A tryptophan, set in a loop just after a cysteine and a serine, stands out in the sequence of our target, a DUF427 domain-containing protein from Penicillium. Its prospective partner is a 94-residue minibinder.

Target: MPRALAKIGNRIIAETATWKIVEHNVYFPRSAIIDDSILQGSDQSTFCSWKGYASYWHLKVDGRTLENAAWYYRDPYDAAADIKDHVAFYKDSVQIIQES

Starting binder: LKLISEVLNVDLEEVYDKIKEKYPDAEVLGMSDIADDVKLEMKVGDEIKWFMVYEDDNEPGIFHVLVSDLKRGLAPAPPLIIVKQTDKGVEVIQ

This is the structural model for those sequences.
């Protein structure tokens, strides 16, 4: 059964049976976030010429804040439309596991 | 200058040489493995840039190089070059 997970320590913060891979990053559907309360809005934005502007989340987990550890594209360009509102995580802060 | 990764099977010194074709004044400040990817920290003029290298998800021996003004790895950066590791060295293919 295919499954993708995002973990911080022992805590699973996202889980899905359907995900996208773009530029070697796993993109979780927004609904895959197990507990929305970990997501804290960020003012950071970055630009990709073919995906558009990324918005960021801070991750607040177990009394810690991992600043700008997740991103998503609210209004991606057409070439990246399939990852609209999907959430990706930086691998220096979040463990990504893919199971077949 | 020795750029040796434990996670990517590509000659990173040759990858750095290809990056310098686009950024002739680049100077490597450091290298680290992050999961199965490589991050190269470089000084380019008065700025610090991070060049992320990862192997293509479908084609072994093909590696993507992305550039970011963010320290944090692969997200969200435009592609710079795509290279192939051959027995004769690293070849830019895109």

Nothing here is measured: the structures are computed, and each effect on binding is a call based on the modelled interface. Every mutant is built on the running best and compared with it. Changes are always to the binder, which starts without a reliable pose on the target.

## Positions 54, 72 and 74

Q: Is Tyr54→Arg/Arg72→Lys/Leu74→Val likely to gain or lose affinity?

A: It is predicted to lose affinity. A strand aromatic becomes a cation and two loop side chains shorten. Neither version docks convincingly, so contacts offer no explanation.

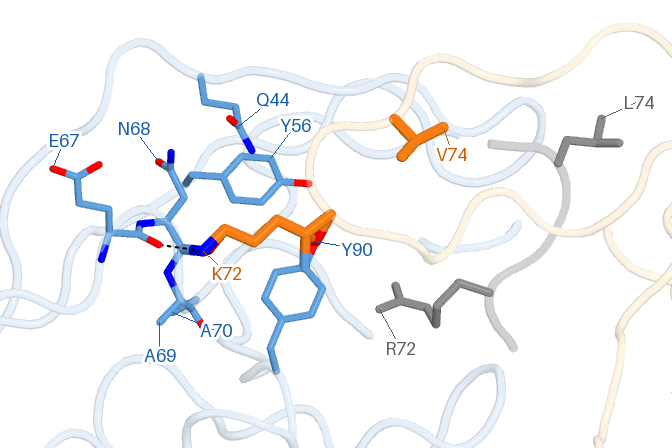
Arg72→Lys/Leu74→Val near target Gln44, Tyr56 and Tyr90, with old side chains gray, new ones orange and target residues blue. Dashes in these pictures mark polar contacts in a single prediction; the text counts only contacts that most of the models share.

## Positions 57 and 79

Q: Is Asp57→Asn/Pro79→Asp a poorer binder than the running best?

A: Yes, a poorer one by prediction. One loop loses a negative charge, while another gains one in place of a rigid proline. The pose remains uncertain.

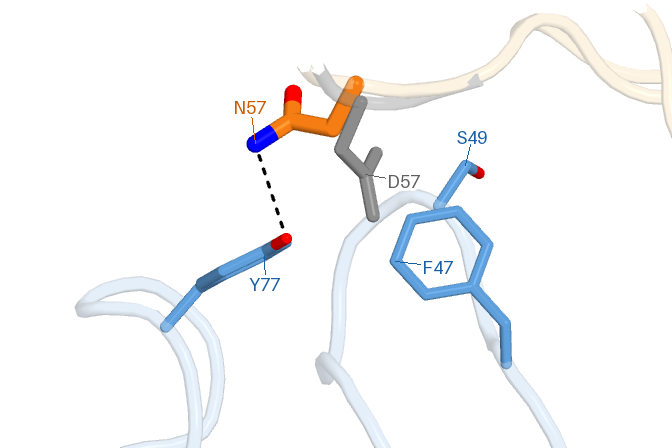
Asp57→Asn beside target Phe47, Ser49 and Tyr77.

## Positions 37 and 73

Q: Suppose Asp37→Lys/Gly73→His were present. Would binding weaken?

A: Yes, in the model. This reverses a strand charge and puts a ring on a flexible loop position, without settling the binder anywhere.

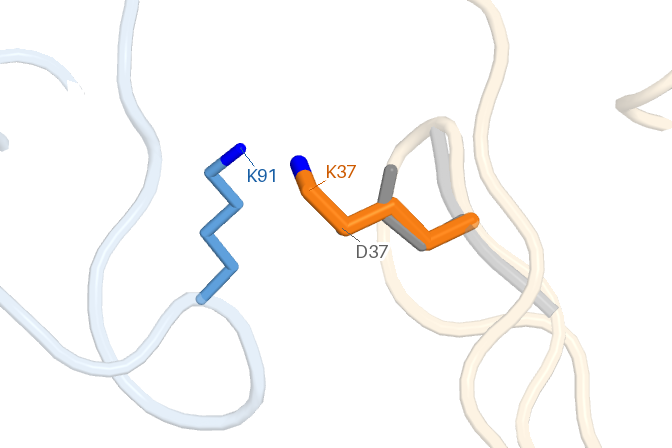
Asp37→Lys beside target Lys91.

## Positions 72, 74 and 75

Q: Should Arg72→Glu/Leu74→Ala/Ala75→Asp go into affinity maturation?

A: No; it is predicted to undermine binding. The loop becomes more acidic and less greasy, and there is still no trustworthy interface to inspect.

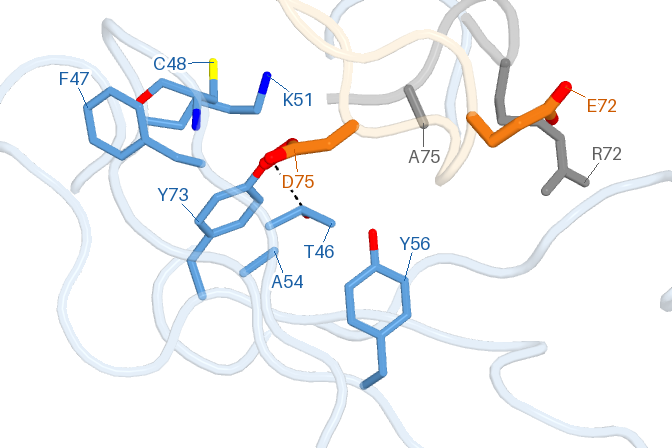
Arg72→Glu/Ala75→Asp near target Thr46, Lys51 and Tyr56.

## Positions 70, 74 and 78

Q: Hypothetically, would Leu70→Asn/Leu74→Phe/Pro78→Phe make binding worse or better?

A: Worse, the model suggests. Two aromatic rings and a polar amide enter the loop, but no clear pose emerges.

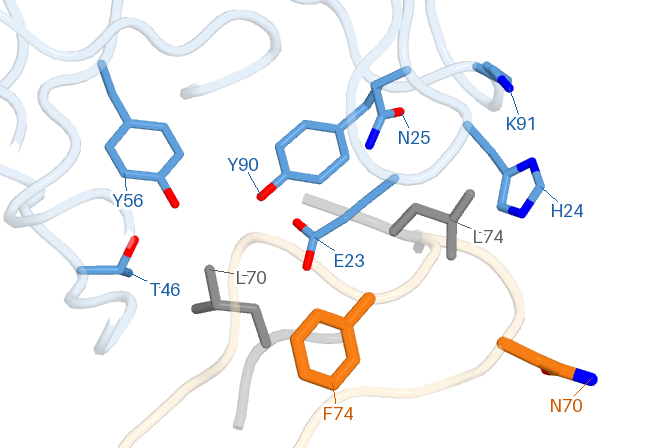
Leu74→Phe/Leu70→Asn near target His24, Thr46 and Tyr90.

## Positions 34, 72 and 76

Q: Does Ile34→Val/Arg72→Gln/Pro76→Gln look likely to gain or lose affinity?

A: A loss is predicted. A strand side chain shrinks, and the loop trades a charge and a proline for neutral amides. With docking unresolved, the cause is unknown.

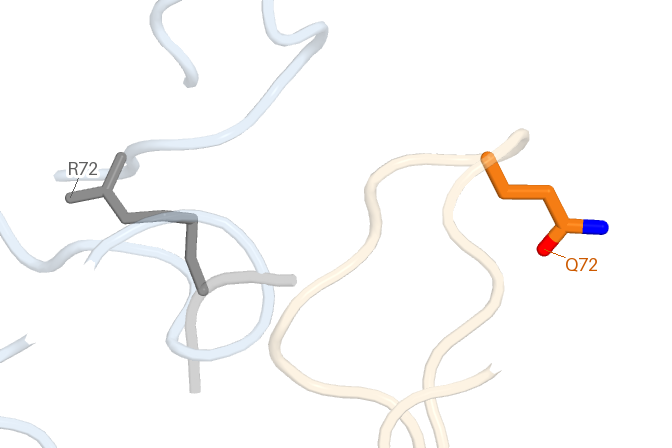
Arg72→Gln, with no target residue close enough to draw.

## Positions 13, 63 and 74

Q: Is Glu13→Asp/Phe63→Tyr/Leu74→Pro a poorer binder than the running best?

A: No, it is predicted to bind better, and a defined pose appears. In the binder's loop, Pro74 rests against target Thr46 and hydrogen bonds through its backbone to target Tyr90. Asp13, in a helix, and Tyr63, in a strand, make no lasting target contact. Proline may help by restricting the loop's shape, though the changes are not tested separately. All three carry forward.

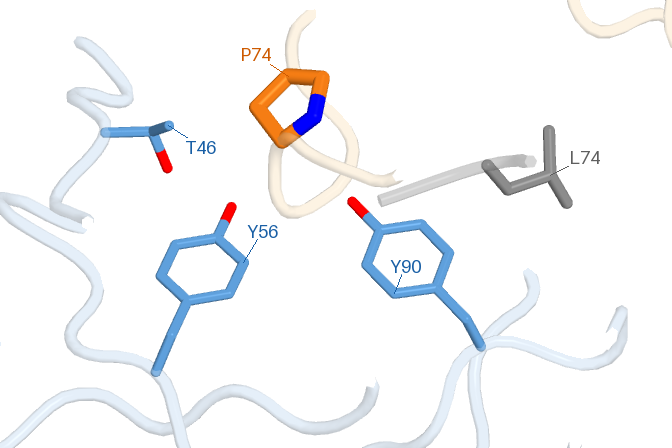
Leu74→Pro beside target Thr46, Tyr56 and Tyr90.

## Positions 54 and 75

Q: Suppose Tyr54→Gln/Ala75→Ile were present. Would this become a poorer binder?

A: Yes, by prediction, and the pose dissolves. In the running best, binder Tyr54 leans on target His24. Binder Ala75 nestles against target Trp71 and Tyr73, its backbone hydrogen bonding to target Tyr56 and Tyr90. Branched isoleucine may crowd those aromatics, or glutamine may be a poor substitute for the ring.

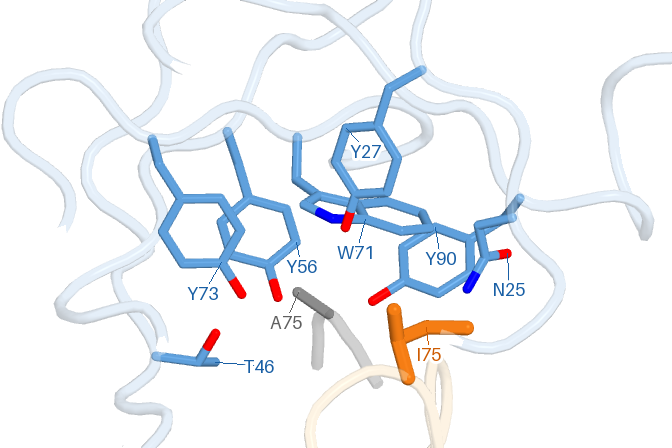
Ala75→Ile among target Tyr56, Trp71, Tyr73 and Tyr90.

## Positions 54 and 70

Q: Should Tyr54→Leu/Leu70→Tyr go into affinity maturation?

A: No; modelled binding suffers, and the pose is lost. Position 54 again gives up the ring that meets target His24, suggesting that greasiness alone is not enough. But tyrosine could also be too bulky at 70, where leucine grazes target Gln44 and Thr46.

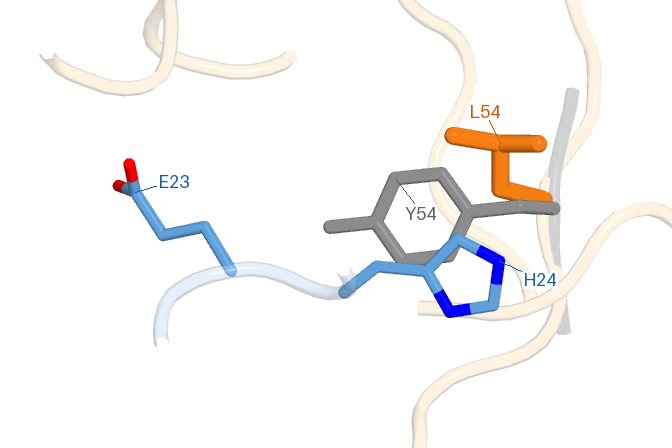
Tyr54→Leu beside target Glu23 and His24.

## Positions 42 and 74

Q: Would Met42→Ile/Pro74→Phe make binding worse or better?

A: Better, according to the prediction. Phe74 gives up proline's contact with target Thr46 but keeps the backbone hydrogen bond to target Tyr90 and now lies against that residue, a plausible aromatic pairing. Binder Asp57 gains packing on target His24, and binder Arg72 a backbone hydrogen bond to target Gln44. Strand position 42 stays off the interface, though it could act indirectly. Both changes carry forward.

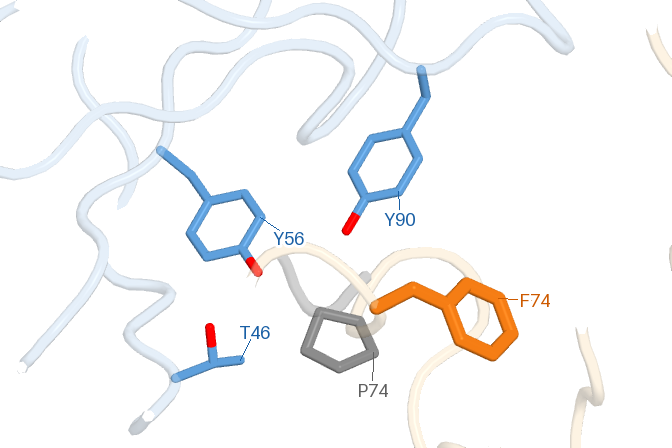
Pro74→Phe beside target Thr46, Tyr56 and Tyr90.

## Positions 37, 72 and 77

Q: Is Asp37→Val/Arg72→Asn/Ala77→Tyr likely to gain or lose affinity?

A: A large loss is predicted, with no reliable pose. In the running best, binder Asp37 hydrogen bonds to target His24 and forms a salt bridge with target Lys91. Binder Arg72 forms a salt bridge with target Asp92 and hydrogen bonds to target Ser93 and the Glu67 backbone. Valine and asparagine cannot supply those charges, a likely cost. Binder Ala77 only brushes target Glu23.

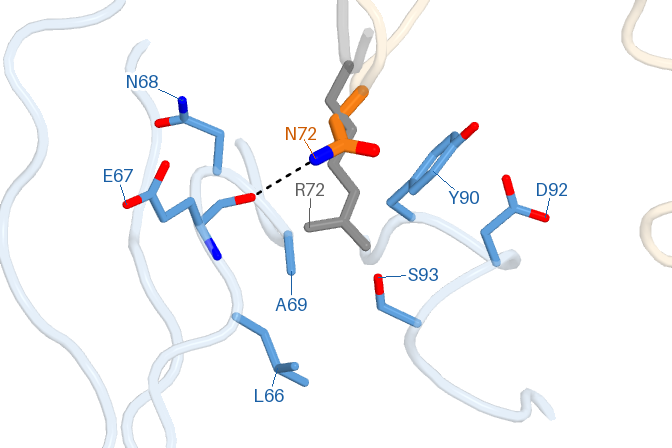
Arg72→Asn near target Glu67, Asp92 and Ser93.

## Positions 70 and 73

Q: Is Leu70→Phe/Gly73→Leu a poorer binder than the running best?

A: Yes, in the model. Phe70 loses leucine's packing on target Gln44. Leu73 merely skims target Tyr90, to which glycine's backbone hydrogen bonds. The loop may need glycine's freedom to turn, or lack room for the larger side chains.

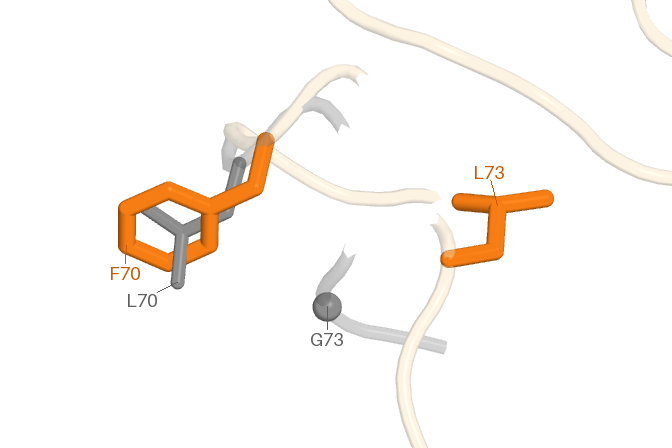
Gly73→Leu/Leu70→Phe, with no target residue close enough to draw.

## Positions 35, 36 and 72

Q: Suppose Ala35→Gly/Asp36→Val/Arg72→Lys were present. Would binding weaken?

A: Yes, sharply by prediction, and docking becomes uncertain. Glycine removes the methyl group resting on target Lys91, and valine replaces an aspartate at the edge of target His24. Lysine keeps the charge at 72 but may be unable to reproduce arginine's fan of hydrogen bonds.

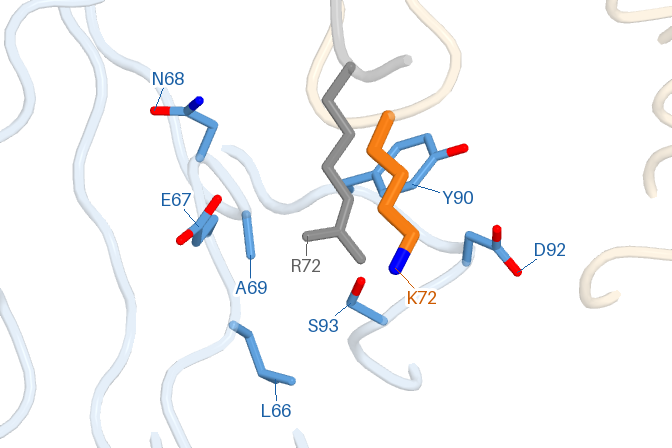
Arg72→Lys near target Glu67, Asp92 and Ser93.

## Positions 74 and 76

Q: Should Phe74→Tyr/Pro76→Glu go into affinity maturation?

A: No; it is expected to weaken binding. Tyr74 retains only a glancing contact with target Tyr90, losing the backbone hydrogen bond. Pro76 packs on target Thr46 and hydrogen bonds through its backbone to target Lys51, whereas Glu76 just lies against that lysine, with no salt bridge. Binder Leu70 also leaves target Gln44, suggesting a less well seated loop.

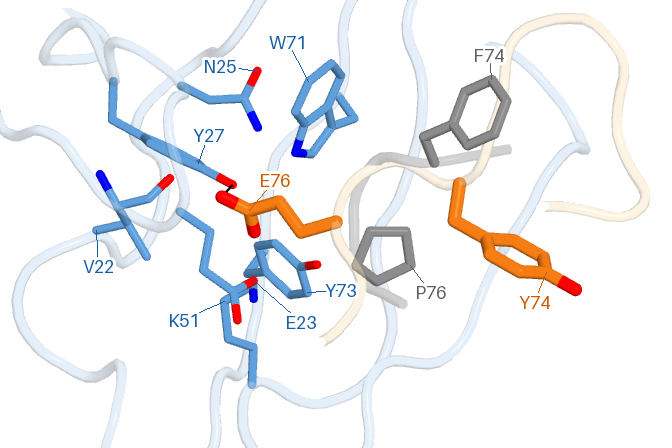
Pro76→Glu/Phe74→Tyr near target Glu23, Lys51 and Trp71.

## Positions 37, 72 and 75

Q: Hypothetically, would Asp37→Tyr/Arg72→Glu/Ala75→Thr make binding worse or better?

A: Much worse, the model suggests, with no dependable pose. The binder's salt bridges to target Lys91 and Asp92 both go, and Glu72 could repel Asp92. Threonine also adds a branch where alanine fits against target Tyr56 and Trp71. Any of these could contribute.

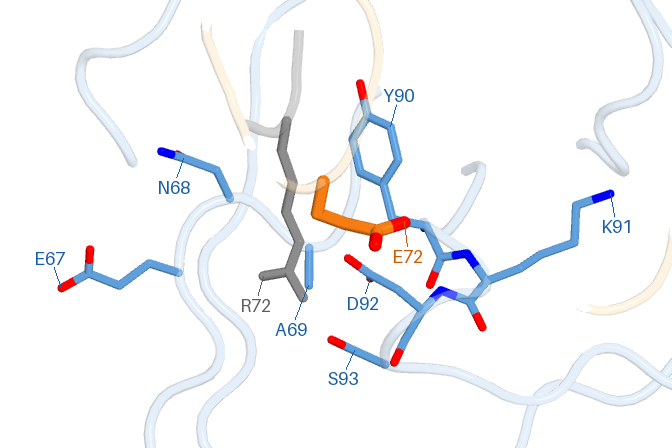
Arg72→Glu near target Glu67, Lys91 and Asp92.

## Positions 57, 74 and 76

Q: Is Asp57→Asn/Phe74→Trp/Pro76→Tyr likely to gain or lose affinity?

A: It is predicted to lose a great deal, along with its pose. Two larger rings may overfill the space where the loop meets target Tyr90, Thr46 and Lys51. Asparagine also neutralizes the aspartate that hydrogen bonds to target His24.

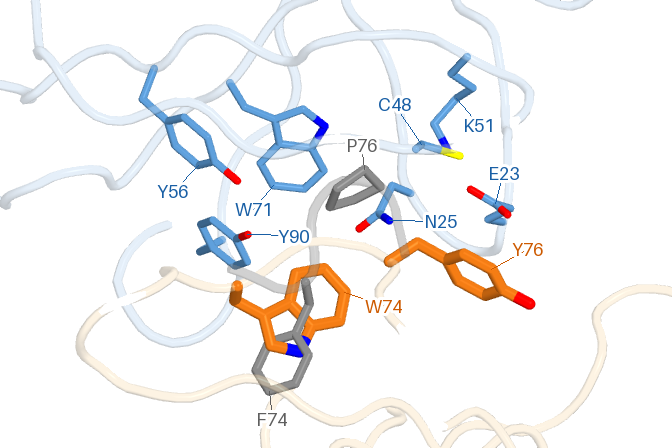
Pro76→Tyr/Phe74→Trp near target Lys51, Trp71 and Tyr90.

## Positions 23, 74 and 76

Q: Is Tyr23→Lys/Phe74→Pro/Pro76→Ser a poorer binder than the running best?

A: No, it is predicted to be a far better one, in a shifted pose. Proline returns to 74 and now packs on target Trp71, leaving Tyr90. Ser76 trades proline's contacts with target Thr46 and Lys51 for a backbone-to-backbone hydrogen bond with target Ser49. Binder Leu66 gains packing on target Glu23, and binder Leu70 on target Thr46.

Smaller side chains and a relocated proline may let the loop settle more closely. Binder loop position 23 makes no steady target contact either way, but no single change can take the credit. All three carry forward.

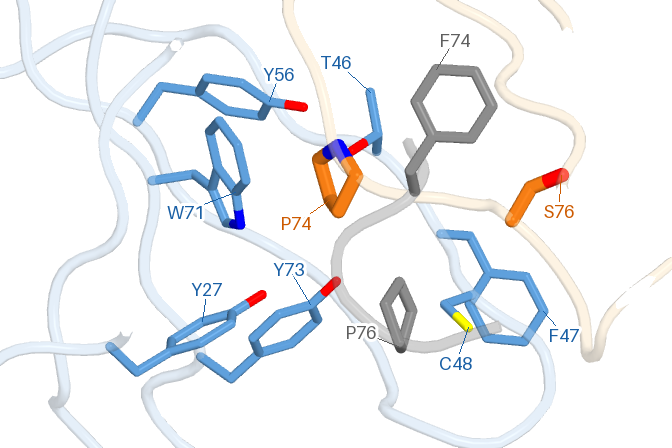
Pro76→Ser/Phe74→Pro near target Thr46, Cys48 and Trp71.

## Positions 35, 66 and 70

Q: Suppose Ala35→Gly/Leu66→Phe/Leu70→Phe were present. Would binding weaken?

A: Yes, greatly in the model. The pose moves, and Gly35 hardly reaches target Lys91. Neither phenylalanine keeps its leucine's contacts, with target Glu23 for strand position 66 and target Gln44 and Thr46 for 70. Binder Pro74 also leaves target Trp71. Flat rings seem to fit these spots less well than leucine.

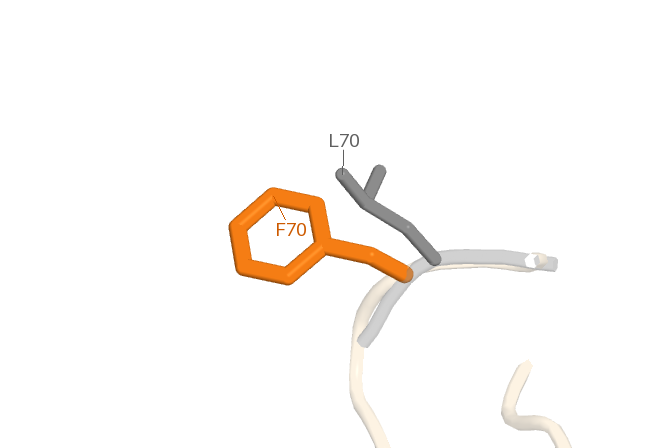
Leu70→Phe, with no target residue close enough to draw.

## Positions 37, 66 and 76

Q: Should Asp37→Tyr/Leu66→Met/Ser76→Arg go into affinity maturation?

A: No; it is predicted to undermine binding badly. Tyr37 loses the hydrogen bond to target His24 and the salt bridge to target Lys91. Met66 leaves target Glu23, and Arg76 lacks the backbone link to target Ser49. A new salt bridge from binder Lys39 to target Asp92 apparently cannot compensate.

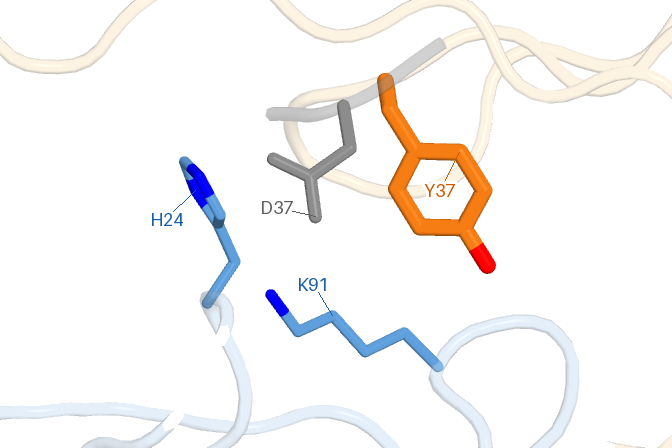
Asp37→Tyr beside target His24 and Lys91.

## What this target wants

The best design overall is the Tyr23→Lys/Phe74→Pro/Pro76→Ser mutant, predicted to bind far better than the start and with a confident interface. Its net changes are Glu13→Asp/Tyr23→Lys/Met42→Ile/Phe63→Tyr/Leu74→Pro/Pro76→Ser.

Final binder: LKLISEVLNVDLDEVYDKIKEKKPDAEVLGMSDIADDVKLEIKVGDEIKWFMVYEDDNEPGIYHVLVSDLKRGPASAPPLIIVKQTDKGVEVIQ

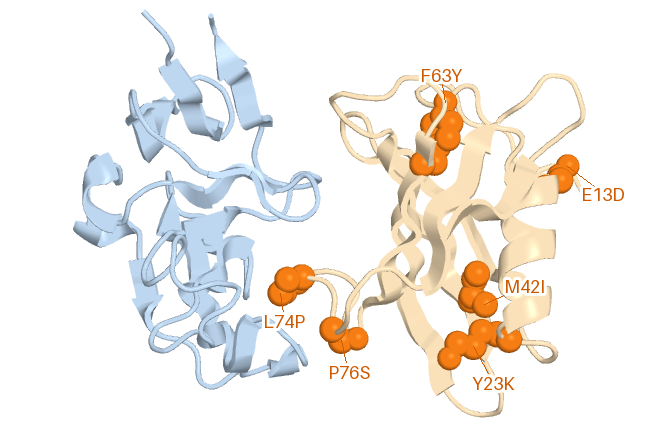
The final complex, with the target pale blue, the binder pale orange and side chains that differ from the start as orange spheres.

The predictions favor a binder loop of compact residues: Pro74 against target Trp71, Ala75 and Ser76 offering backbone hydrogen bonds to target Lys51 and Ser49, and Pro78 against target Trp50. Just before these, they favor Leu70 on target Gln44 and Thr46, then Arg72, which in the final pose packs on target Tyr90.

Elsewhere, they favor an acid at binder position 37 between target His24 and Lys91, an aromatic at 54 on target Glu23 and His24, and Asp57 hydrogen bonding to that histidine. Aliphatic side chains complete the interface: binder Ile34 on target Tyr90, Lys91 and Asp92, Ala35 on Lys91, and Leu66 on Glu23.

The predictions argue against replacing Asp37 or Arg72, putting rings at 70, or adding bulk at 73, 75 or 76. Since every mutant combines changes, each of these preferences is an inference.